Our target is a phage tail assembly protein from Campylobacterota.

Target sequence: MKEQNVKHIKLTNSKTVTMRAPKVGDLRAIKGVQDEEERELALIANLTGLTQDELDEMELKEYRKLQAALMELGGFLERPGATF

Starting binder: NARARRRRFFFLFDRIRLLRAVMEAIRRGASSEEMLAALARELKEQNGDSDEETVTETLEELIEFMEEVADPDNEDKQRLLKALREILRAARA

A model of the two together, with the target as the first chain:
């Protein structure tokens, strides 16, 4: 079974967060959000099912793991100019 | 508000810009010193001011991040990771 469009992120409190790969629709959904920080948080919330309150309570070290997963799933570094 | 701006420093979109500045320098055949300058310039644009300690800490964070995301088989990511390590060594010398 291929699971290359999903990542499971284990947090330090034994909680596991699952992130799916971003689709075109996910990028379109955040296009109207002007603030780059809010766009990133909205994208991650949509891909993981976490609420903004849950993200706000995350330690930066754990949030960094979500960023790493998004980088891998989204391929943003491989495509010059790609962003969200 | 300086605290809000330091919080934005941790966002992925800022990391991507920093990494791309180094990747572009690599593509041009830049030296380690030139790559360091490109990174520092981008960091200064993001933060307003960046001293030598801040640049070094940023390099350390980027290396840790790339170690998590760099597939051993991805030649471009491995080249970037190697360059970041060379830049860090140069910054500490």
């Amino acid at each position: 079974m291929k699971e290359q469009n999903v990542k499971h992120i284990k947090l330090t409190n034994s909680k596991t967060v699952t992130m799916r790969a971003p689709k075109v629709g996910d990028l379109r959904a955040i296009k109207g959000v002007q603030d780059e920080e809010e766009r990133e948080l909205a994208l991650i919330a949509n891909l993981t099912g976490l609420t903004q309150d849950e993200l706000d309570e995350m330690e930066l070290k754990e949030y960094r793991k979500l960023q790493a997963a998004l980088m891998e799933l989204g391929g943003f570094l491989e495509r010059p100019g790609a962003t969200f | 508000n300086a605290r809000a701006r330091r919080r934005r420093f941790f966002f992925l979109f800022d990391r991507i810009r920093l990494l791309r500045a180094v990747m572009e320098a690599i593509r041009r055949g830049a030296s380690s010193e030139e790559m360091l300058a490109a990174l520092a310039r981008e960091l200064k644009e993001q933060n307003g001011d960046s001293d030598e300690e801040t640049v070094t800490e940023t390099l350390e964070e980027l290396i840790e991040f790339m170690e998590e995301v760099a597939d051993p088989d991805n030649e471009d990511k491995q080249r970037l990771l190697k360059a970041l390590r060379e830049i860090l060594r140069a910054a500490r010398a």

Every structure and binding outcome here comes from computation, not measurement.

The first candidate, R17S/R20Q/F65E, is expected to weaken binding sharply. In the starting binder, Arg17 on helix 1 forms a salt bridge with the target's Glu36, and Arg20 hydrogen-bonds to the target backbone at Phe76, Arg79 and Ala82. Phe65, on helix 3, rests against the target's Arg64, Gln67, Ala68 and Met71. With all three replaced, no reliable binding mode emerges, and we cannot apportion the blame.

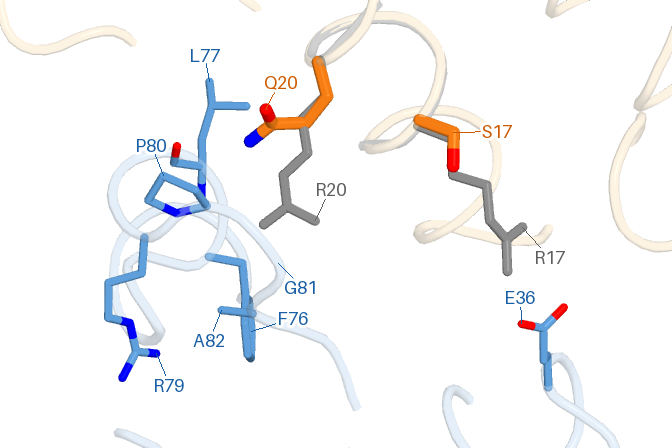
R20Q and R17S, overlaid on the earlier pose near the target's Glu36, Phe76 and Arg79, with old side chains gray, new ones orange and target residues blue. Here and below, any dashes link polar atoms that lie close in one sampled model; the discussion ignores those that don't recur across predictions.

After R7Q/F10M/L19R, the binder is predicted to hold on far more loosely than the parent sequence, our best design so far. Again, the complex cannot be modelled with confidence. In the parent's opening loop, Arg7 has no lasting contact and Phe10 hydrogen-bonds through its backbone to the target's Gln67. Leu19, on helix 1, meets the target's Leu77, a greasy neighbor that plausibly disfavors a charge.

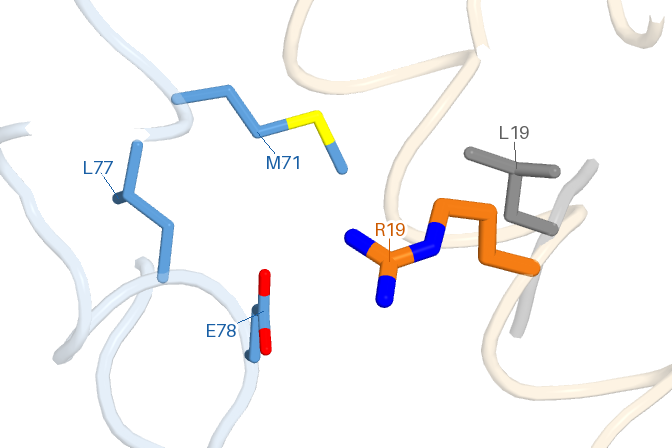
L19R beside the target's Met71, Leu77 and Glu78.

Swapping in F13M/I16V/V69A gives a stronger predicted binder, and this becomes the parent. On helix 1, Phe13 lay against the target's acidic Glu36 and Glu37, whereas Met13 reaches Phe76, Thr83 and Phe84, seemingly better company for a nonpolar chain. Val16 keeps the target's Met71 and Phe76 and adds Leu77. On helix 3, Ala69 retains only the target's Ala68, giving up Met71 and Glu72. The credit belongs to the set.

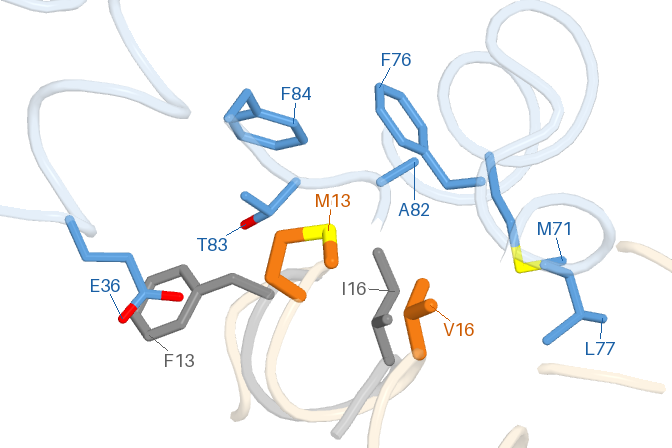
F13M and I16V among the target's Met71, Phe76, Leu77, Thr83 and Phe84.

The computed effect of F9Q on binding is essentially nil, so the parent stays. The binder's loop residue Phe9 sits against the target's Leu60 and Tyr63, while glutamine finds no stable partner. The neighboring Phe10 picks up Leu60, which may compensate.

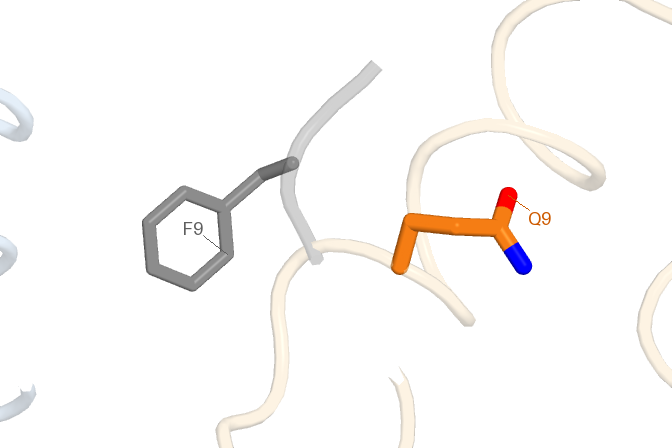
F9Q, with the old binder overlaid on the new pose and no target residue near enough to draw.

The F65Y substitution greatly reduces predicted affinity. Tyrosine still touches the target's Gln67, Ala68 and Met71, and even hydrogen-bonds to the Gln67 backbone. However, it leaves the target's Arg64, and the binder's Val16 loses Leu77. Perhaps the added hydroxyl forces an awkward fit, but the contacts hardly explain so large a drop.

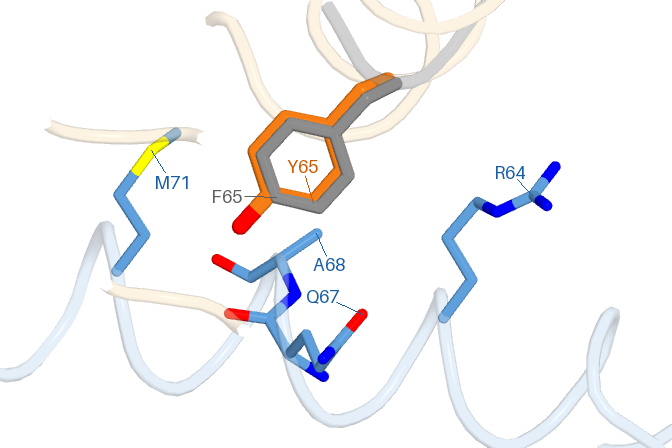
F65Y against the target's Arg64, Gln67, Ala68 and Met71.

Now, when it comes to R3K/V16I/L80V, predicted binding stays about where it was, and we keep the parent. Neither residue at loop position 3 engages the target, and helix 4's Leu80 only grazed the target's Leu77. Ile16 holds the target's Met71 and Phe76 but lets go of Leu77, so either branched side chain appears acceptable here.

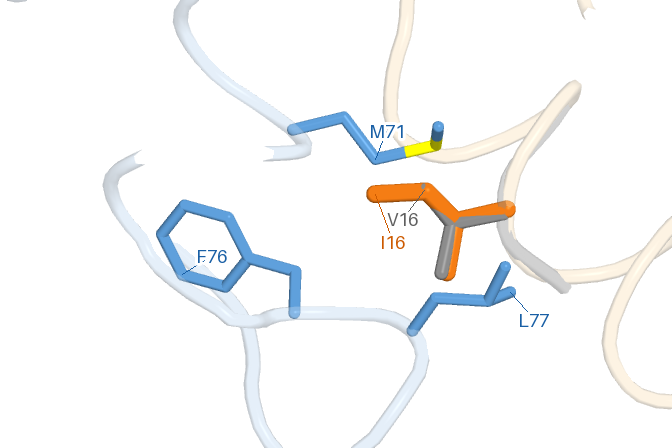
V16I next to the target's Met71, Phe76 and Leu77.

L19R by itself is expected to weaken binding severely. The parent's leucine pairs with the target's Leu77, and with arginine there is no trustworthy pose at all. Placing a long, charged side chain on that hydrophobic surface is probably costly, and this change could alone account for the second candidate's result.

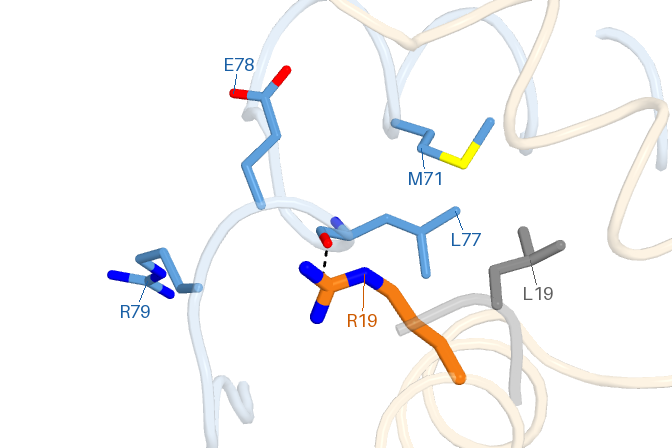
L19R near the target's Met71, Leu77, Glu78 and Arg79.

With R7H/F65E/M66I, the modelled grip is much looser than the parent's. The binder's position 7 stays out of contact, and position 66 remains marginal. Glu65 keeps only the target's Ala68 from the patch that phenylalanine covered, and the binder's Glu64 loses its salt bridge to the target's Arg64. A carboxylate is likely a poor cover for that largely nonpolar patch.

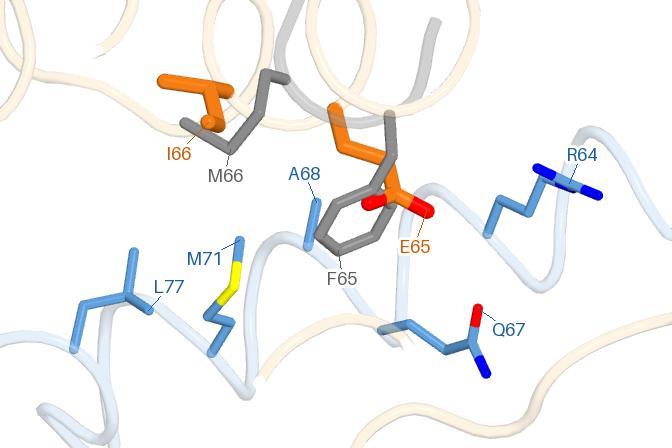
F65E and M66I facing the target's Arg64, Gln67, Ala68, Met71 and Leu77.

Bringing in V16I/R20P/E61D leaves a far weaker predicted binder, with no dependable pose. Isoleucine at 16 was tolerated earlier, which points toward the other changes. Proline cannot make Arg20's hydrogen bonds to the target backbone and tends to disrupt helices. Aspartate also shortens the binder's Glu61, which formed a salt bridge with the target's Arg64.

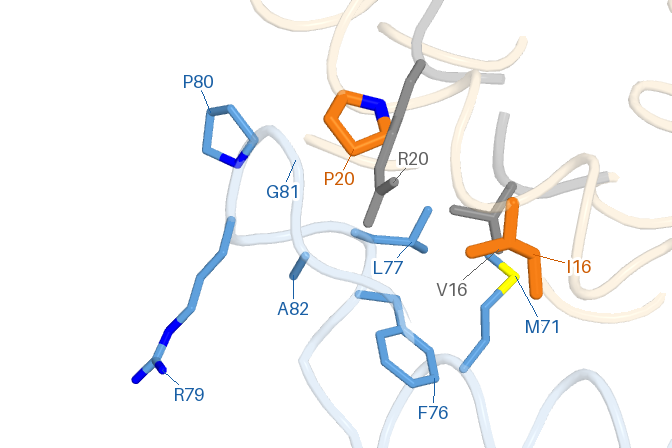
R20P and V16I by the target's Met71, Phe76, Leu77, Arg79 and Pro80.

For F10L/F11Y/F65E, the predicted effect is unfavorable. The binder's loop changes preserve their contacts: Leu10 keeps the backbone hydrogen bond to the target's Gln67, and Tyr11 lies on Glu37 and Glu40 as phenylalanine did. Glu65, though, merely brushes the target's Arg64 and Ala68, making it the likeliest culprit.

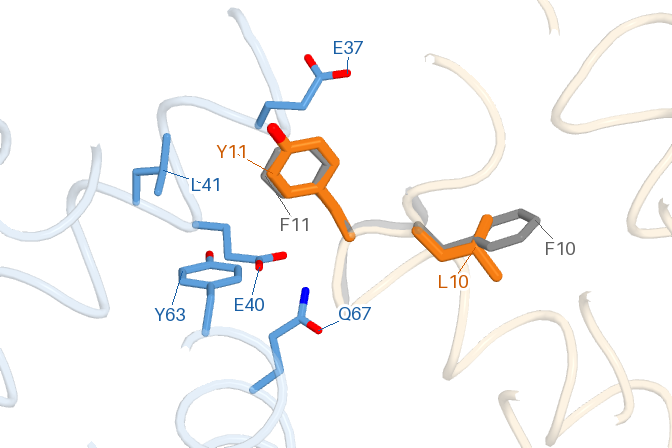
F11Y and F10L near the target's Glu37, Glu40, Tyr63 and Gln67.

The F10L/E64P/K77D combination is about neutral for predicted affinity, and we do not carry it forward. Leu10 again keeps its backbone bond. Pro64 gives up a salt bridge to the target's Arg64. On helix 4, Asp77 replaces lysine's bridges to the target's Glu72 and Glu78 with a like charge near Glu78. These bridges may matter little, or new packing, such as the binder's Leu19 on the target's Met71, may offset them.

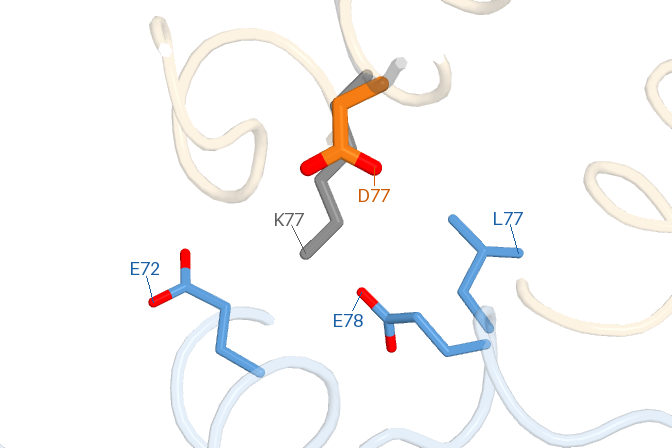
K77D beside the target's Glu72, Leu77 and Glu78.

Turning to F11T, predicted binding gets better, and we have a new parent. The binder's Phe11 pressed an aromatic ring against the target's Glu37 and Glu40. Threonine touches Glu36 and Glu37 and hydrogen-bonds to Glu36. This change stands alone, so the gain is its own, presumably because a small hydroxyl-bearing side chain suits this acidic surface.

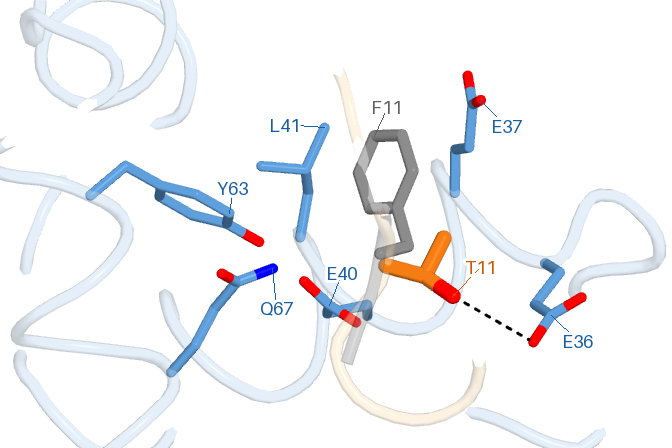
F11T near the target's Glu36, Glu37 and Glu40.

R20I/E61M/F65V is expected to weaken binding greatly. Ile20 touches the target's Pro80 but cannot supply arginine's hydrogen bonds to the backbone of Phe76, Arg79 and Ala82. Val65 keeps the target's Ala68 and Met71 but loses Gln67, and position 61 stays peripheral. Arg20 is a strong suspect, though it has never been changed alone.

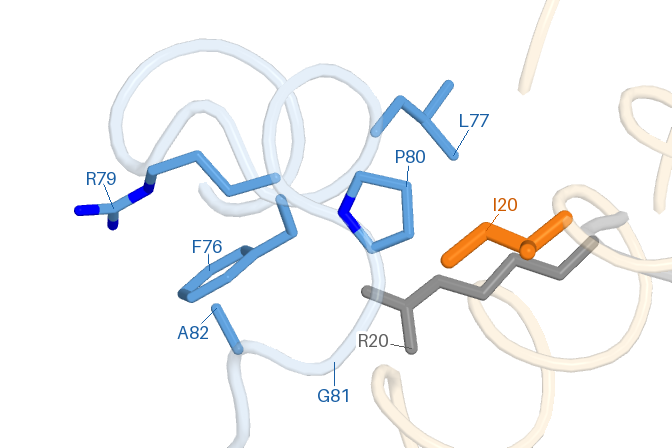
R20I against the target's Phe76, Arg79, Pro80 and Ala82.

After D14A/R15K/E68I, the binder is predicted to hold on more tightly, and this candidate takes over as parent. On helix 1, Ala14 removes a negative charge beside the target's Glu36, while Lys15 preserves the hydrogen bond to Gln67. On helix 3, Glu68 touched the target's Lys65 and Ala68; Ile68 lies against Arg64 and Lys65, probably along their hydrocarbon stems. The binder's Arg3 also gains a salt bridge to the target's Asp56. Any of these could contribute.

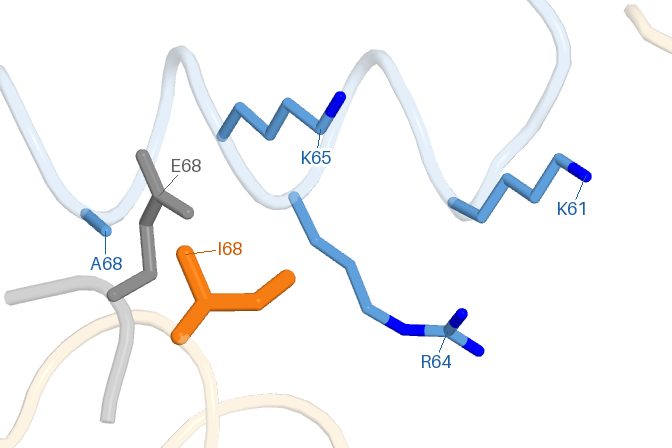
E68I among the target's Lys61, Arg64, Lys65 and Ala68.

Swapping in A4E/L12F/A69V makes for a weaker predicted binder. Glu4 drops alanine's faint contact with the target's Glu37. Phe12, on helix 1, keeps leucine's contacts with the target's Gln67, Leu70, Met71 and Phe84 and adds packing on Glu40 and Phe76. Val69 sits more firmly on the target's Ala68 and Met71. Yet the binder's Val16 and Lys77 both leave the target's Leu77, so the extra bulk may shift the fit.

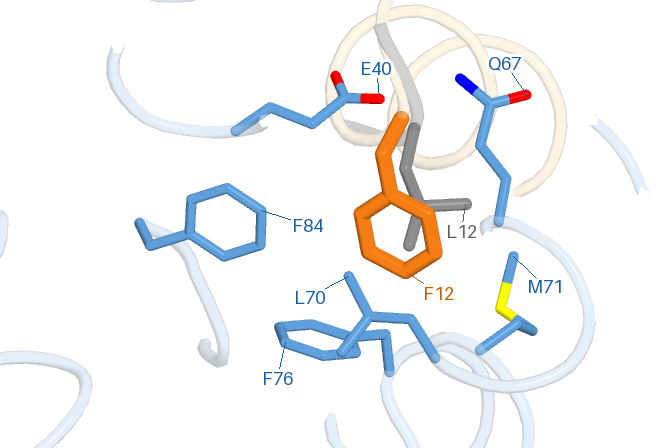
L12F surrounded by the target's Glu40, Gln67, Leu70, Met71, Phe76 and Phe84.

A2T/A14K/F65Q has no appreciable computed effect, so the parent stands. Thr2 is clear of the target, which alanine only skimmed, and Lys14 settles against the target's oppositely charged Glu36. Gln65 trades phenylalanine's packing for a hydrogen bond to the backbone of the target's Arg64. Either Lys14 offsets a loss or a neutral amide is acceptable at 65; a ring there is evidently not indispensable.

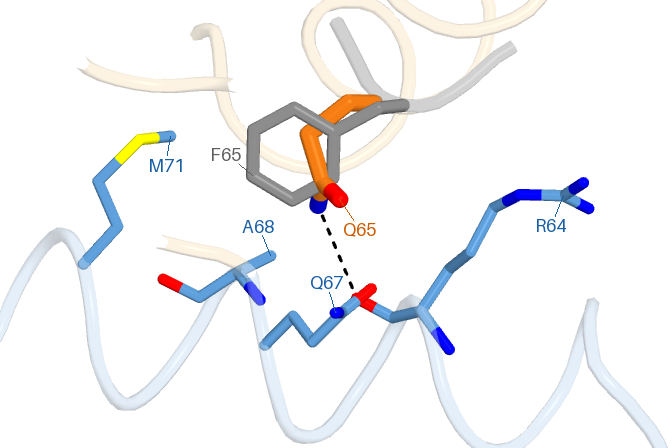
F65Q by the target's Arg64, Gln67, Ala68 and Met71.

The A2K/F9H/A69V changes reduce predicted affinity. Lys2 finds no partner, and His9 touches the target's Leu60 as phenylalanine did. Val69 gains packing on the target's Ala68, Met71 and Glu72, but the binder's Val16 loses Leu77 and its Arg3 loses Asp56. Both candidates restoring valine at 69 fare worse, hinting that this position prefers something small.

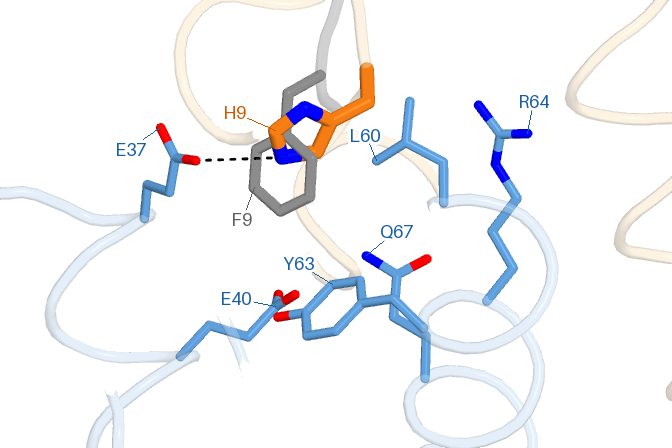
F9H near the target's Leu60, Tyr63 and Arg64.

As for R3F, predicted binding holds roughly steady, and the parent is unchanged. The binder's Arg3 forms a salt bridge with the target's Asp56, whereas phenylalanine makes no lasting contact. An ion pair from a presumably mobile end of the chain seems to be worth little.

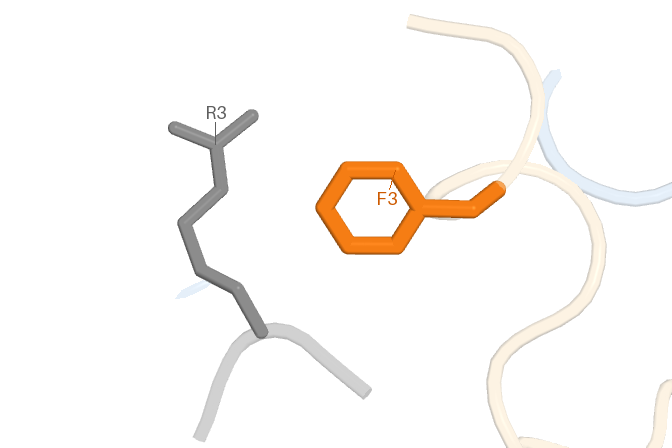
R3F, with the old binder overlaid on the new pose and no target residue within drawing range.

A4Q/L12I/R17I is expected to weaken binding. Gln4 stays off the target, which alanine scarcely reached. Ile12 keeps the backbone hydrogen bond to the target's Glu40 but no longer meets Leu70, and Ile17 forfeits arginine's salt bridge with the target's Glu36. Either loss could be responsible.

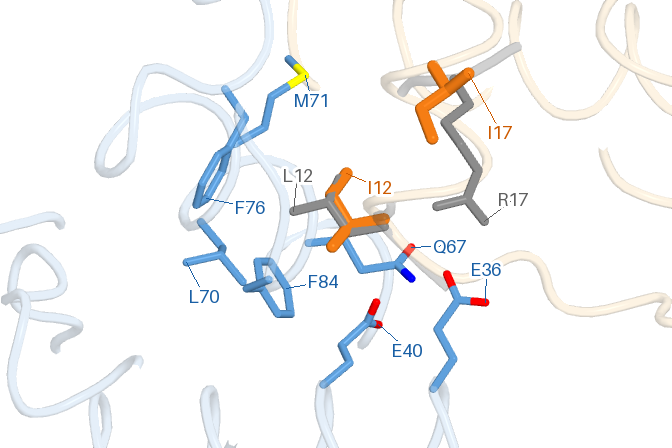
L12I and R17I with the target's Glu36, Glu40, Leu70, Met71 and Phe84.

The best design, then, combines F13M/I16V/V69A, F11T and D14A/R15K/E68I. It is predicted to bind far better than the start, with a confidently modelled interface.

Final binder: NARARRRRFFTLMAKVRLLRAVMEAIRRGASSEEMLAALARELKEQNGDSDEETVTETLEELIEFMEIAADPDNEDKQRLLKALREILRAARA

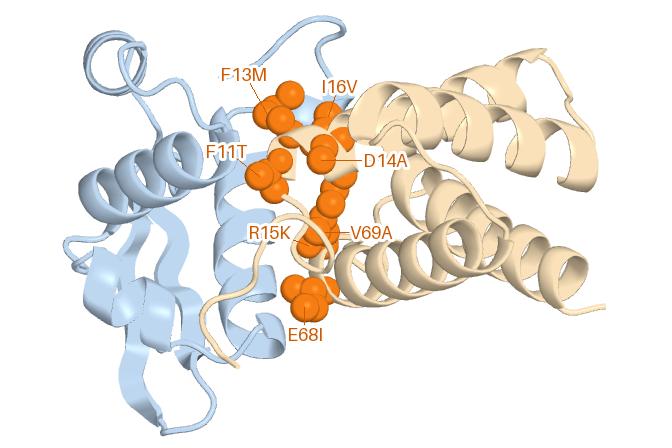
The whole final complex, with the target pale blue, the binder pale orange and side chains that differ from the start as orange spheres.

So what does this target want? The predictions favor a hydrophobic face on the binder's helix 1, with Leu12, Met13, Val16, Leu19 and Met23 covering the target's Leu70, Met71, Phe76, Leu77 and Phe84. They favor Arg20 bonding to the target backbone next to that patch. Facing the target's acidic Glu36, they favor a small polar Thr11, a positive Arg17 and no negative charge at 14. On helix 3, they favor Phe65, with glutamine a possible alternative, alongside Ile68 and a small Ala69.

The clearest things to avoid are arginine at the binder's position 19 and tyrosine at 65, each very damaging alone in the predictions. Glutamate at 65, valine at 69 and replacements of Leu12, Arg17 or Arg20 also look unfavorable, though always in company with other changes. The salt bridges from the binder's Arg3, Glu64 and Lys77 appear more negotiable, and extra contacts alone do not guarantee better predicted binding.